Mutating a nanobody against a bacterial aspartyl protease

The target, a bacterial aspartyl protease, has just one tryptophan in the sequence used here, set in a short loop between two strands and flanked by a leucine and an aspartate. The binder is a nanobody, numbered sequentially along its chain. Every structure and binding outcome below is computed, not measured.

Target sequence: MGLTVLDVEVANPAKPGASEKLHFLIDSGVFFAIVPSPVLERLQIRPQPDTEVRFGLWDGSKILRKKGRALFRYGDRAGMSDVVFGEEGDCVLLSTQTLEALGLRLDPLRRELRPLPTIPAPSAARQARTRRKP

Starting nanobody: EVQLVESGGRLVRTGGSLRLSCAASGRTYNTLAMGWFRQAPGKEREVVAAIISSNGRTWHADFVKGRFTISRDNAKNTVYLQMNSLKPEDTAVYYCAAKVREGPYSTEDYWGQGTQVTVSS

Structure prediction before any mutation:
Amino acid sequence: MGLTVLDVEVANPAKPGASEKLHFLIDSGVFFAIVPSPVLERLQIRPQPDTEVRFGLWDGSKILRKKGRALFRYGDRAGMSDVVFGEEGDCVLLSTQTLEALGLRLDPLRRELRPLPTIPAPSAARQARTRRKP
Amino acid sequence: EVQLVESGGRLVRTGGSLRLSCAASGRTYNTLAMGWFRQAPGKEREVVAAIISSNGRTWHADFVKGRFTISRDNAKNTVYLQMNSLKPEDTAVYYCAAKVREGPYSTEDYWGQGTQVTVSS
Repeated sequence: MGLTVLDVEVANPAKPGASEKLHFLIDSGVFFAIVPSPVLERLQIRPQPDTEVRFGLWDGSKILRKKGRALFRYGDRAGMSDVVFGEEGDCVLLSTQTLEALGLRLDPLRRELRPLPTIPAPSAARQARTRRKP
Repeated sequence: EVQLVESGGRLVRTGGSLRLSCAASGRTYNTLAMGWFRQAPGKEREVVAAIISSNGRTWHADFVKGRFTISRDNAKNTVYLQMNSLKPEDTAVYYCAAKVREGPYSTEDYWGQGTQVTVSS
């Protein structure tokens, strides 16, 4: 699988005049974008209550990750998406959820971003696009 | 989907050393931990050692502490198991494993095909 990099701004929806641009890897296999915790903290994005996630390890210990919401901007596109507070060593990833919030999809054959298809009104014959997982 | 390929298993004599390698490919970005398990004939599979992908912290089972060391090459997506002072009871198929985040609150374990380690008297 080839890697696609995209420069996307991250902002706090409550304070949208401040933002940080990051180099994201696009990964259609993740549900939520991953942004380094220090970036989210500088933007004053707080973890959502009851969104803390614990993953069990084989030795009985656990890994913890927090989740919040952020505003993402790419060109003239903007959208709200869930974001995981990344720890040191985590990749900075853009999820399918975030791409869809921006109105985009990744074309897997050409490794290119494309606009999402317009979903037609009930009286028009069009096919809805489904989210794909590689 | 993560693919794991082990290598390095072979016949060695008691007291010898061996280094196992596990190359990971595919969607390795979501990997939370990697590790080594072993399964001897007639026994259940057991965890030998693990390493946390984000910070490199390691854990080793008591029965291998001081003899086996897990390590990682971040640039190559490869995990190693250095096995020293080998004993006949270390004879087993050794499996590489990855714990991968599959959803917002769930994980899945992926396994390699295994590599045979045989320790002779």

Each variant is made from the parent, meaning the best design so far. The starting nanobody cannot be placed reliably on the target, so its residues have no contacts to assign.

The first variant has phenylalanine in place of Tyr29 and isoleucine in place of Leu32, both in CDR1, plus threonine in place of Asp109 in CDR3. If these are introduced, the prediction is weaker binding. The pose stays uncertain, and no single mutation can be blamed.

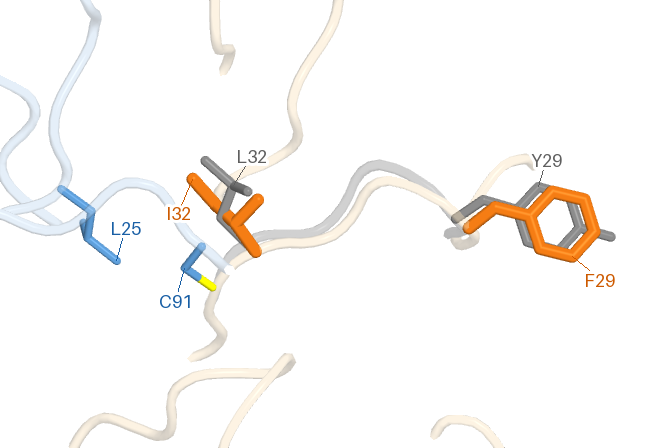
Phenylalanine for Tyr29 and isoleucine for Leu32, with the old side chains (gray) overlaid on the new (orange) and target Leu25 and Cys91 in blue. The close-ups each come from a single predicted structure, whose polar contacts are dashed; the text follows the consensus of the predictions, so the two can differ.

Next is tyrosine in place of Gly103 in CDR3. This binder is predicted to be looser than the parent. The loop may need glycine's flexibility, but there is no dependable pose to check that against.

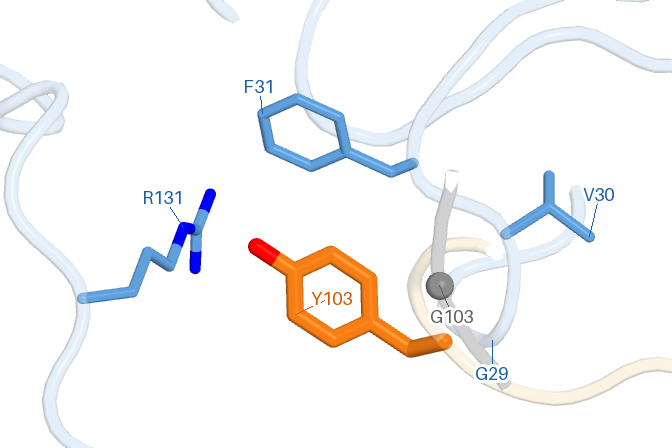
Tyrosine in place of Gly103, with target Gly29, Val30, Phe31 and Arg131.

For the binder carrying arginine in place of Ser54 in CDR2, the modelled association is less favorable than the parent's. Its placement is unresolved, so contacts offer no explanation.

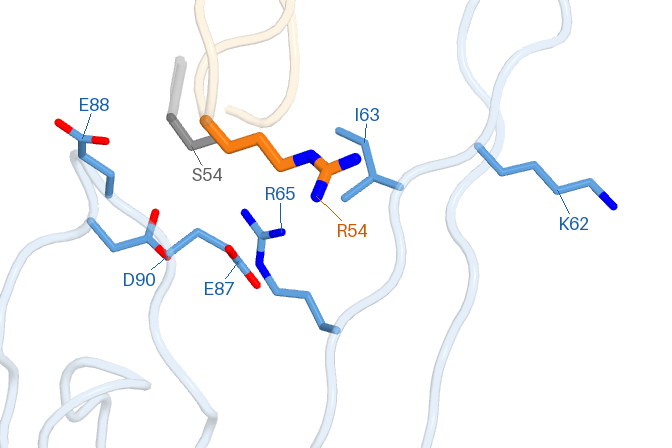
Arginine in place of Ser54, with target residues including Lys62, Arg65, Glu87 and Asp90.

Back in CDR1, lysine goes in place of Tyr29. Per the model, this probably lowers affinity. Again no trustworthy pose emerges, though the result suggests that tyrosine suits this position better than a flexible cation.

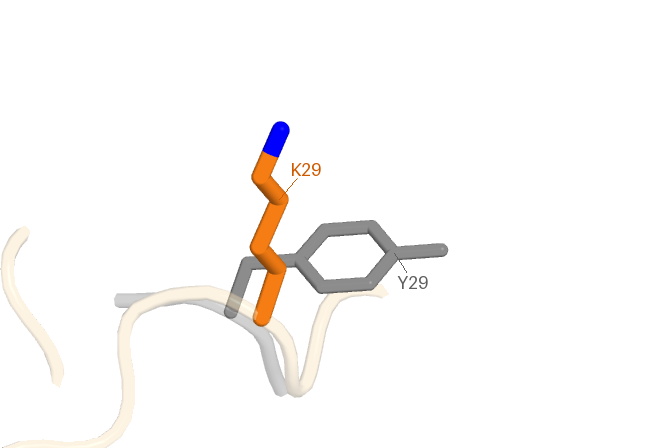
Lysine in place of Tyr29, with the parent overlaid on the new pose and no target residue near enough to draw.

Another variant puts tyrosine in place of Pro104 in CDR3. With this mutation, binding is expected to improve, and the variant becomes the parent. There is now a defined pose, in which the tyrosine lies against target Phe32, Thr51, Val53, Lys66, Lys67 and Val84 and hydrogen bonds to the backbone of Thr51 and Lys67. It probably anchors the loop by covering a nonpolar patch while satisfying nearby backbone groups.

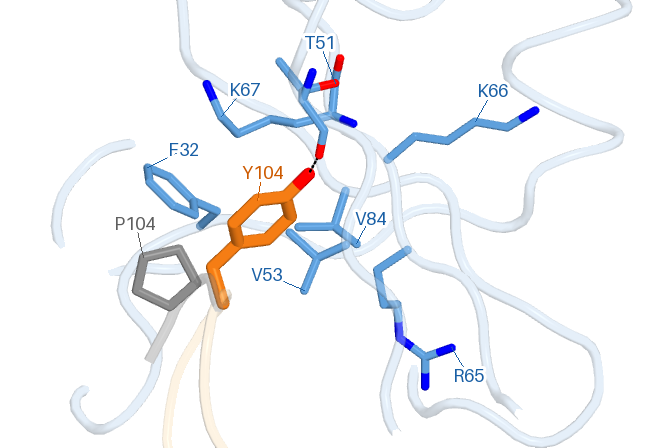
Tyrosine in place of Pro104, with target residues including Phe32, Thr51, Val53, Lys67 and Val84.

Leucine then goes in place of Ala50, a CDR2 residue that grazes target Trp58. The computed outcome is a looser binder than the parent. The pose becomes uncertain again, perhaps because a branched side chain crowds the tryptophan or the nanobody's own neighboring residues.

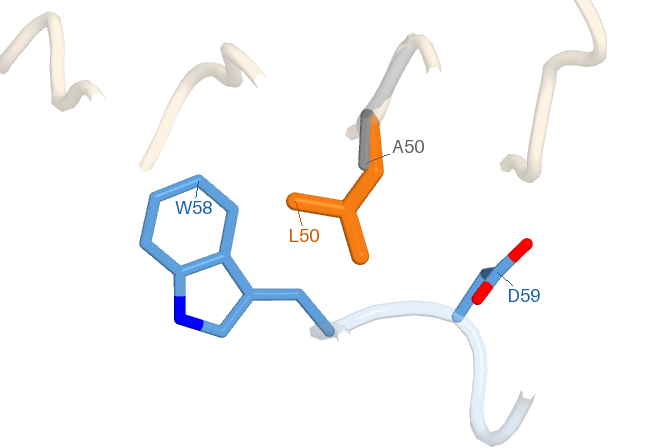
Leucine in place of Ala50, overlaid on the parent's pose beside target Trp58 and Asp59.

The next variant combines leucine in place of Asn30 (CDR1), arginine in place of Ile52 (CDR2) and phenylalanine in place of Ser106 (CDR3). In the parent, Asn30 brushes target Asp27, Val30 and Leu93, Ile52 rests on target Leu57, and Ser106 just reaches target Phe55. For the binder carrying all three, predicted association is favored over the parent, and all are carried forward. Leu30 only skims target Leu93, as Phe106 does Phe55, while Arg52 hydrogen bonds to target Ser61 and forms a salt bridge with Glu87. That charge pair is a plausible contributor, but this variant cannot separate the three mutations.

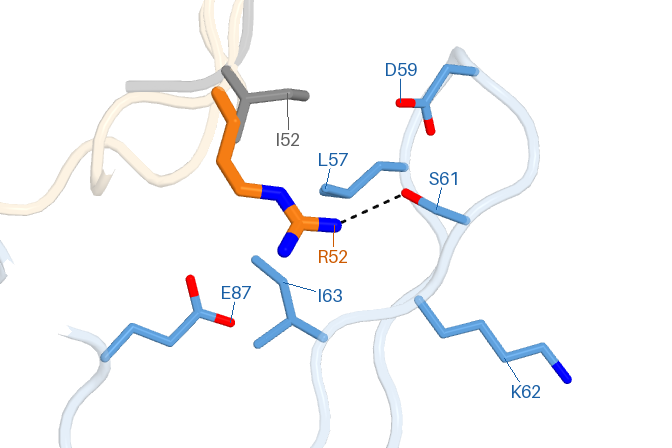
Arginine in place of Ile52, with target residues including Leu57, Ser61, Ile63 and Glu87.

Now consider histidine in place of Ala33, a CDR1 residue lying against target Trp58. According to the model, this probably raises affinity, so it is kept. His33 contacts target Leu57, Trp58 and Asp59 and hydrogen bonds to the Trp58 backbone, while binder Tyr104 regains a bond to the target's Lys67 backbone. A longer, polar side chain seems to engage this loop in a way a methyl group cannot.

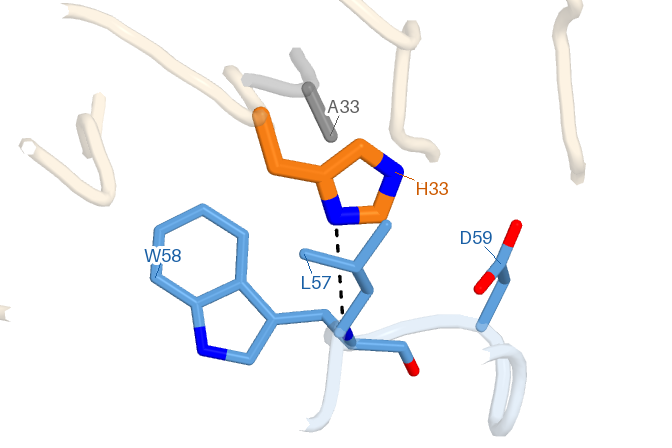
Histidine in place of Ala33, with target Leu57, Trp58 and Asp59.

In CDR3, proline goes in place of Arg101, which sits close to target Arg65. If this change is made, the predicted verdict is a large improvement, giving a new parent. Pro101 hardly touches Arg65, so the gain likely comes from removing repulsion between positive charges. Proline may also stiffen the loop.

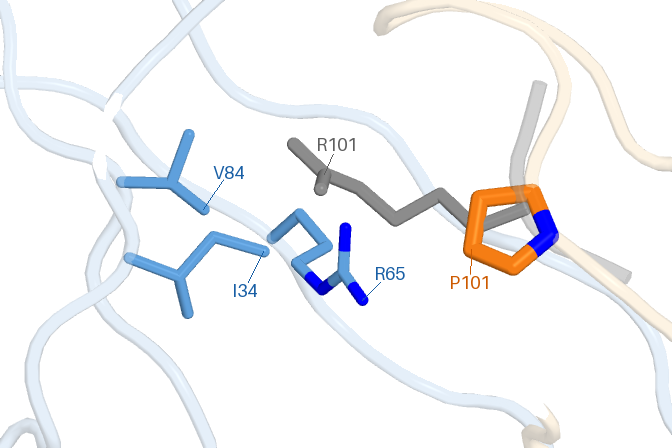
Proline in place of Arg101, with target Ile34, Arg65 and Val84.

Next comes aspartate in place of Tyr104, which now covers target Phe32, Thr51, Val53, Arg65, Lys67 and Val84 and bonds to the backbone of Thr51, Arg65 and Lys67. The variant is modelled as looser than the parent. Asp104 still touches Phe32 and gains a salt bridge with Lys67, but loses the remaining packing and the backbone bonds. An ion pair apparently cannot make up for the ring.

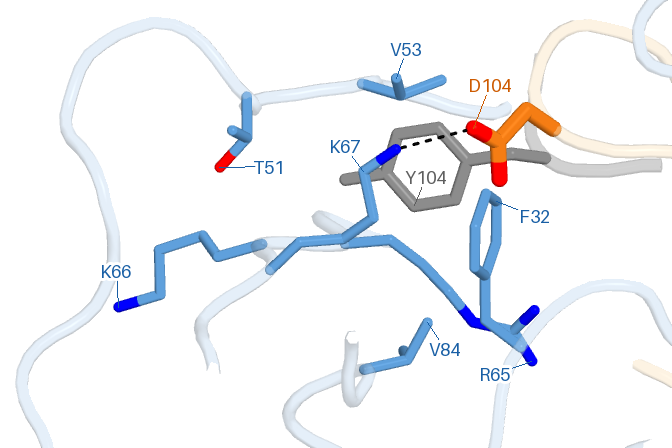
Aspartate in place of Tyr104, with target residues including Phe32, Val53, Arg65 and Lys67.

In CDR2, isoleucine goes in place of the binder's Trp59, which leans on target Asp59. For this binder, computed association is strongly disfavored relative to the parent. Ile59 still meets Asp59, and binder Asp109 gains a hydrogen bond to target Trp58. However, binder Ser54 loses its hold on target Glu87, and Tyr104 stops packing against target Arg65. The broad indole may help set how the whole nanobody sits.

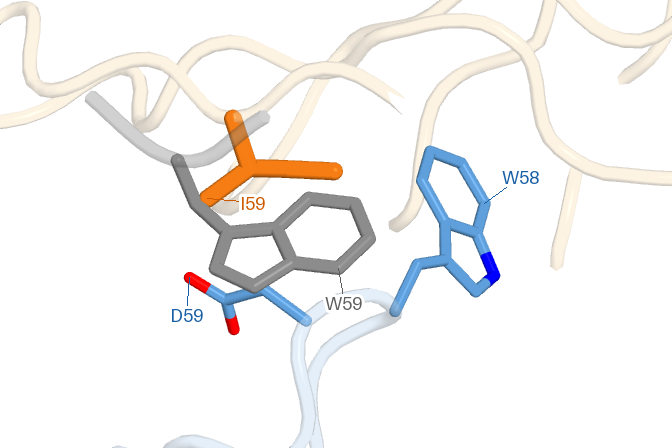
Isoleucine in place of binder Trp59, with target Trp58 and Asp59.

Tyrosine is then tried in place of Arg52, which in this parent lies along target Leu57 and Ile63, bonds to the Lys62 backbone and pairs with Glu87. Per the model, affinity probably falls sharply. Tyr52 keeps the nonpolar contacts and hydrogen bonds to Glu87, but the salt bridge and backbone bond are gone, as are binder Ser54's contacts with Glu87. Arginine's charge and reach appear to matter beyond its packing.

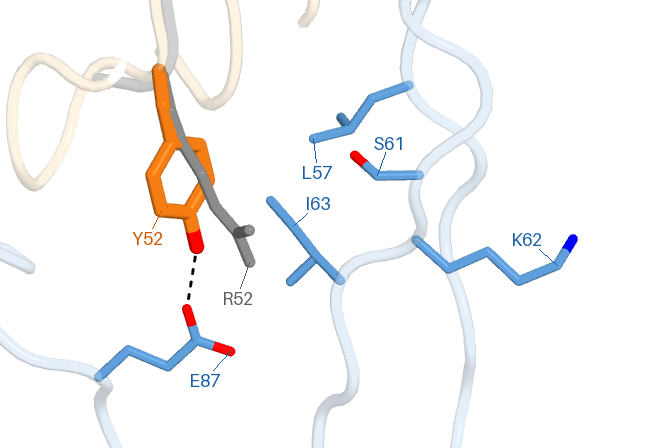
Tyrosine in place of Arg52, with target Leu57, Ser61, Lys62, Ile63 and Glu87.

Another variant has glycine in place of Lys99, a CDR3 residue resting against target Leu57 and Trp58. With glycine there, binding is predicted to be severely impaired. The nanobody can no longer be placed reliably, plausibly because glycine both removes the packing and loosens the base of the loop.

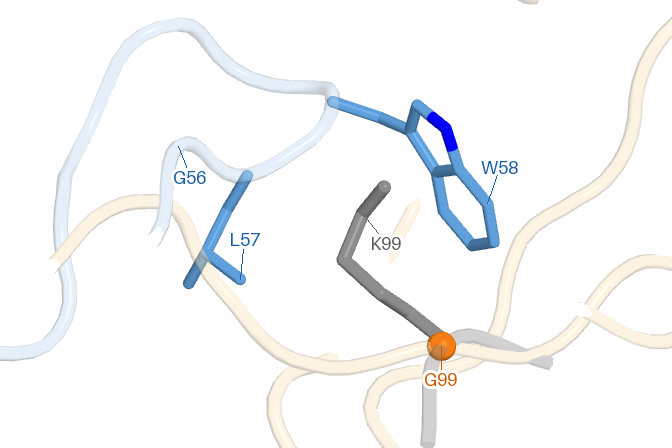
Glycine in place of Lys99, overlaid on the parent's pose beside target Gly56, Leu57 and Trp58.

Glutamine in place of Lys99 changes the same neighbor of Leu57 and Trp58. The prediction is a far looser binder than the parent. Yet Gln99 touches both residues and adds a hydrogen bond to the target's Gly56 backbone, so the contacts do not explain the loss. Glycine and glutamine both lack lysine's positive charge, which might interact favorably with the tryptophan ring.

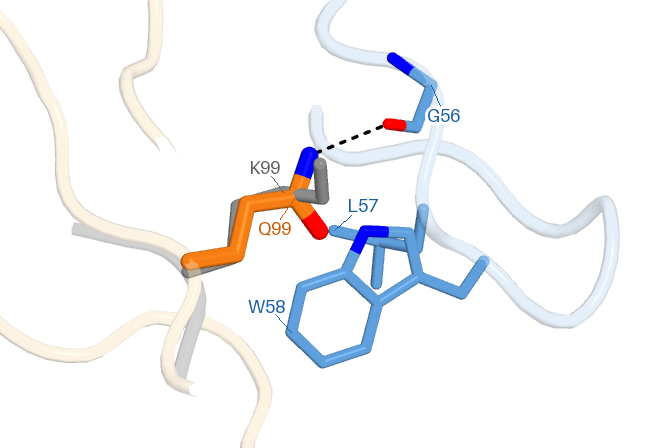
Glutamine in place of Lys99, with target Gly56, Leu57 and Trp58.

In CDR1, glutamate goes in place of Gly26, which has no lasting contact with the target. For this binder, association is expected to be less favorable than for the parent. Glu26 finds no steady partner either, while packing is lost between binder Leu30 and target Val30 and between binder Ser54 and target Glu87. The effect is probably indirect, through loop shape.

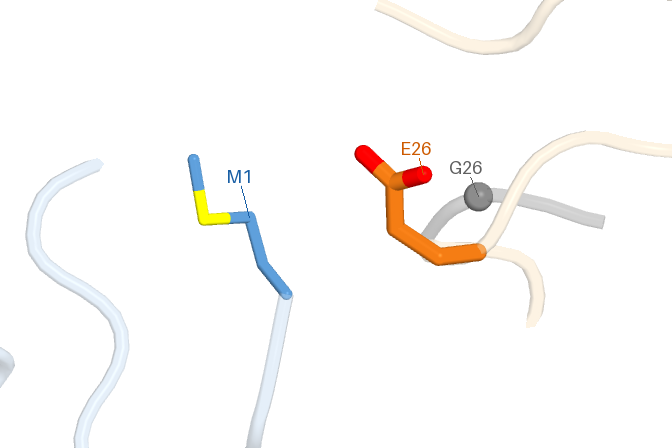
Glutamate in place of Gly26, with target Met1.

Next is tyrosine in place of Phe106, which only grazes target Phe55. The model suggests that affinity is essentially unchanged, and the parent stays. Tyr106 makes the same glancing contact, so its hydroxyl seems to add little.

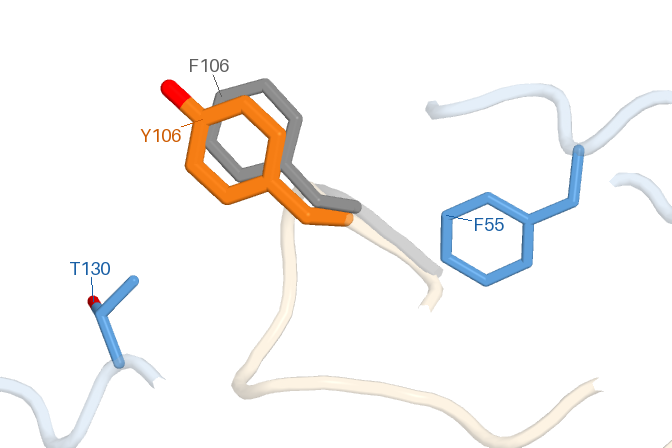
Tyrosine in place of Phe106, with target Phe55 and Thr130.

Glutamine then goes in place of His33, which touches target Leu57, Trp58 and Asp59 and bonds to the Trp58 backbone. If it is introduced, predicted binding is about the same, and histidine is retained. Gln33 gives up Asp59 but keeps the other contacts and the hydrogen bond, suggesting that these shared features are what alanine lacks.

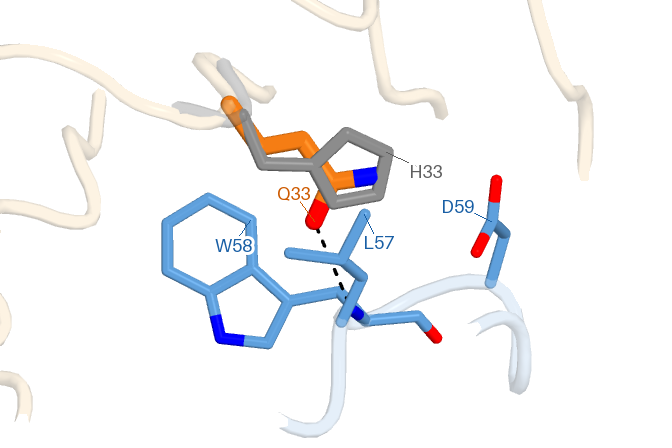
Glutamine in place of His33, with target Leu57, Trp58 and Asp59.

The best design overall carries Leu30, His33, Arg52, Pro101, Tyr104 and Phe106. It is predicted to bind far better than the starting nanobody, with a confidently modelled interface.

Final sequence: EVQLVESGGRLVRTGGSLRLSCAASGRTYLTLHMGWFRQAPGKEREVVAAIRSSNGRTWHADFVKGRFTISRDNAKNTVYLQMNSLKPEDTAVYYCAAKVPEGYYFTEDYWGQGTQVTVSS

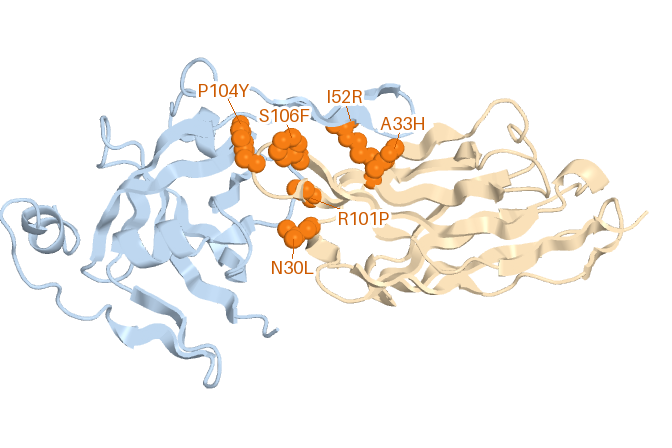
The whole final complex, with the target pale blue, the nanobody pale orange and the side chains that differ from the start as orange spheres.

For this target, the predictions favor a binder that surrounds Trp58 and its neighbors Leu57 and Asp59. On the nanobody, that means lysine at 99, tryptophan at 59, and histidine or glutamine at 33 to reach the target's backbone, with Phe37, Ala97 and Asp109 also lining Trp58. They also favor arginine at 52 to pair with target Glu87, and tyrosine at 104 to cover the patch around target Phe32, Val53 and Val84 while bonding to nearby backbone. Binder Tyr29 covers a further patch at target Leu3, Leu25 and Leu93, and joins binder Arg27 in engaging target Asp27. Position 106 is peripheral and takes phenylalanine or tyrosine about equally well.

Near target Arg65, the predictions strongly prefer proline to arginine at binder position 101, which argues against a positive charge there. They also disfavor enlarging binder Ala50 to leucine, putting glutamate in place of Gly26, and giving up Tyr104 or Lys99 for a shorter side chain, even one that makes a new salt bridge or hydrogen bond.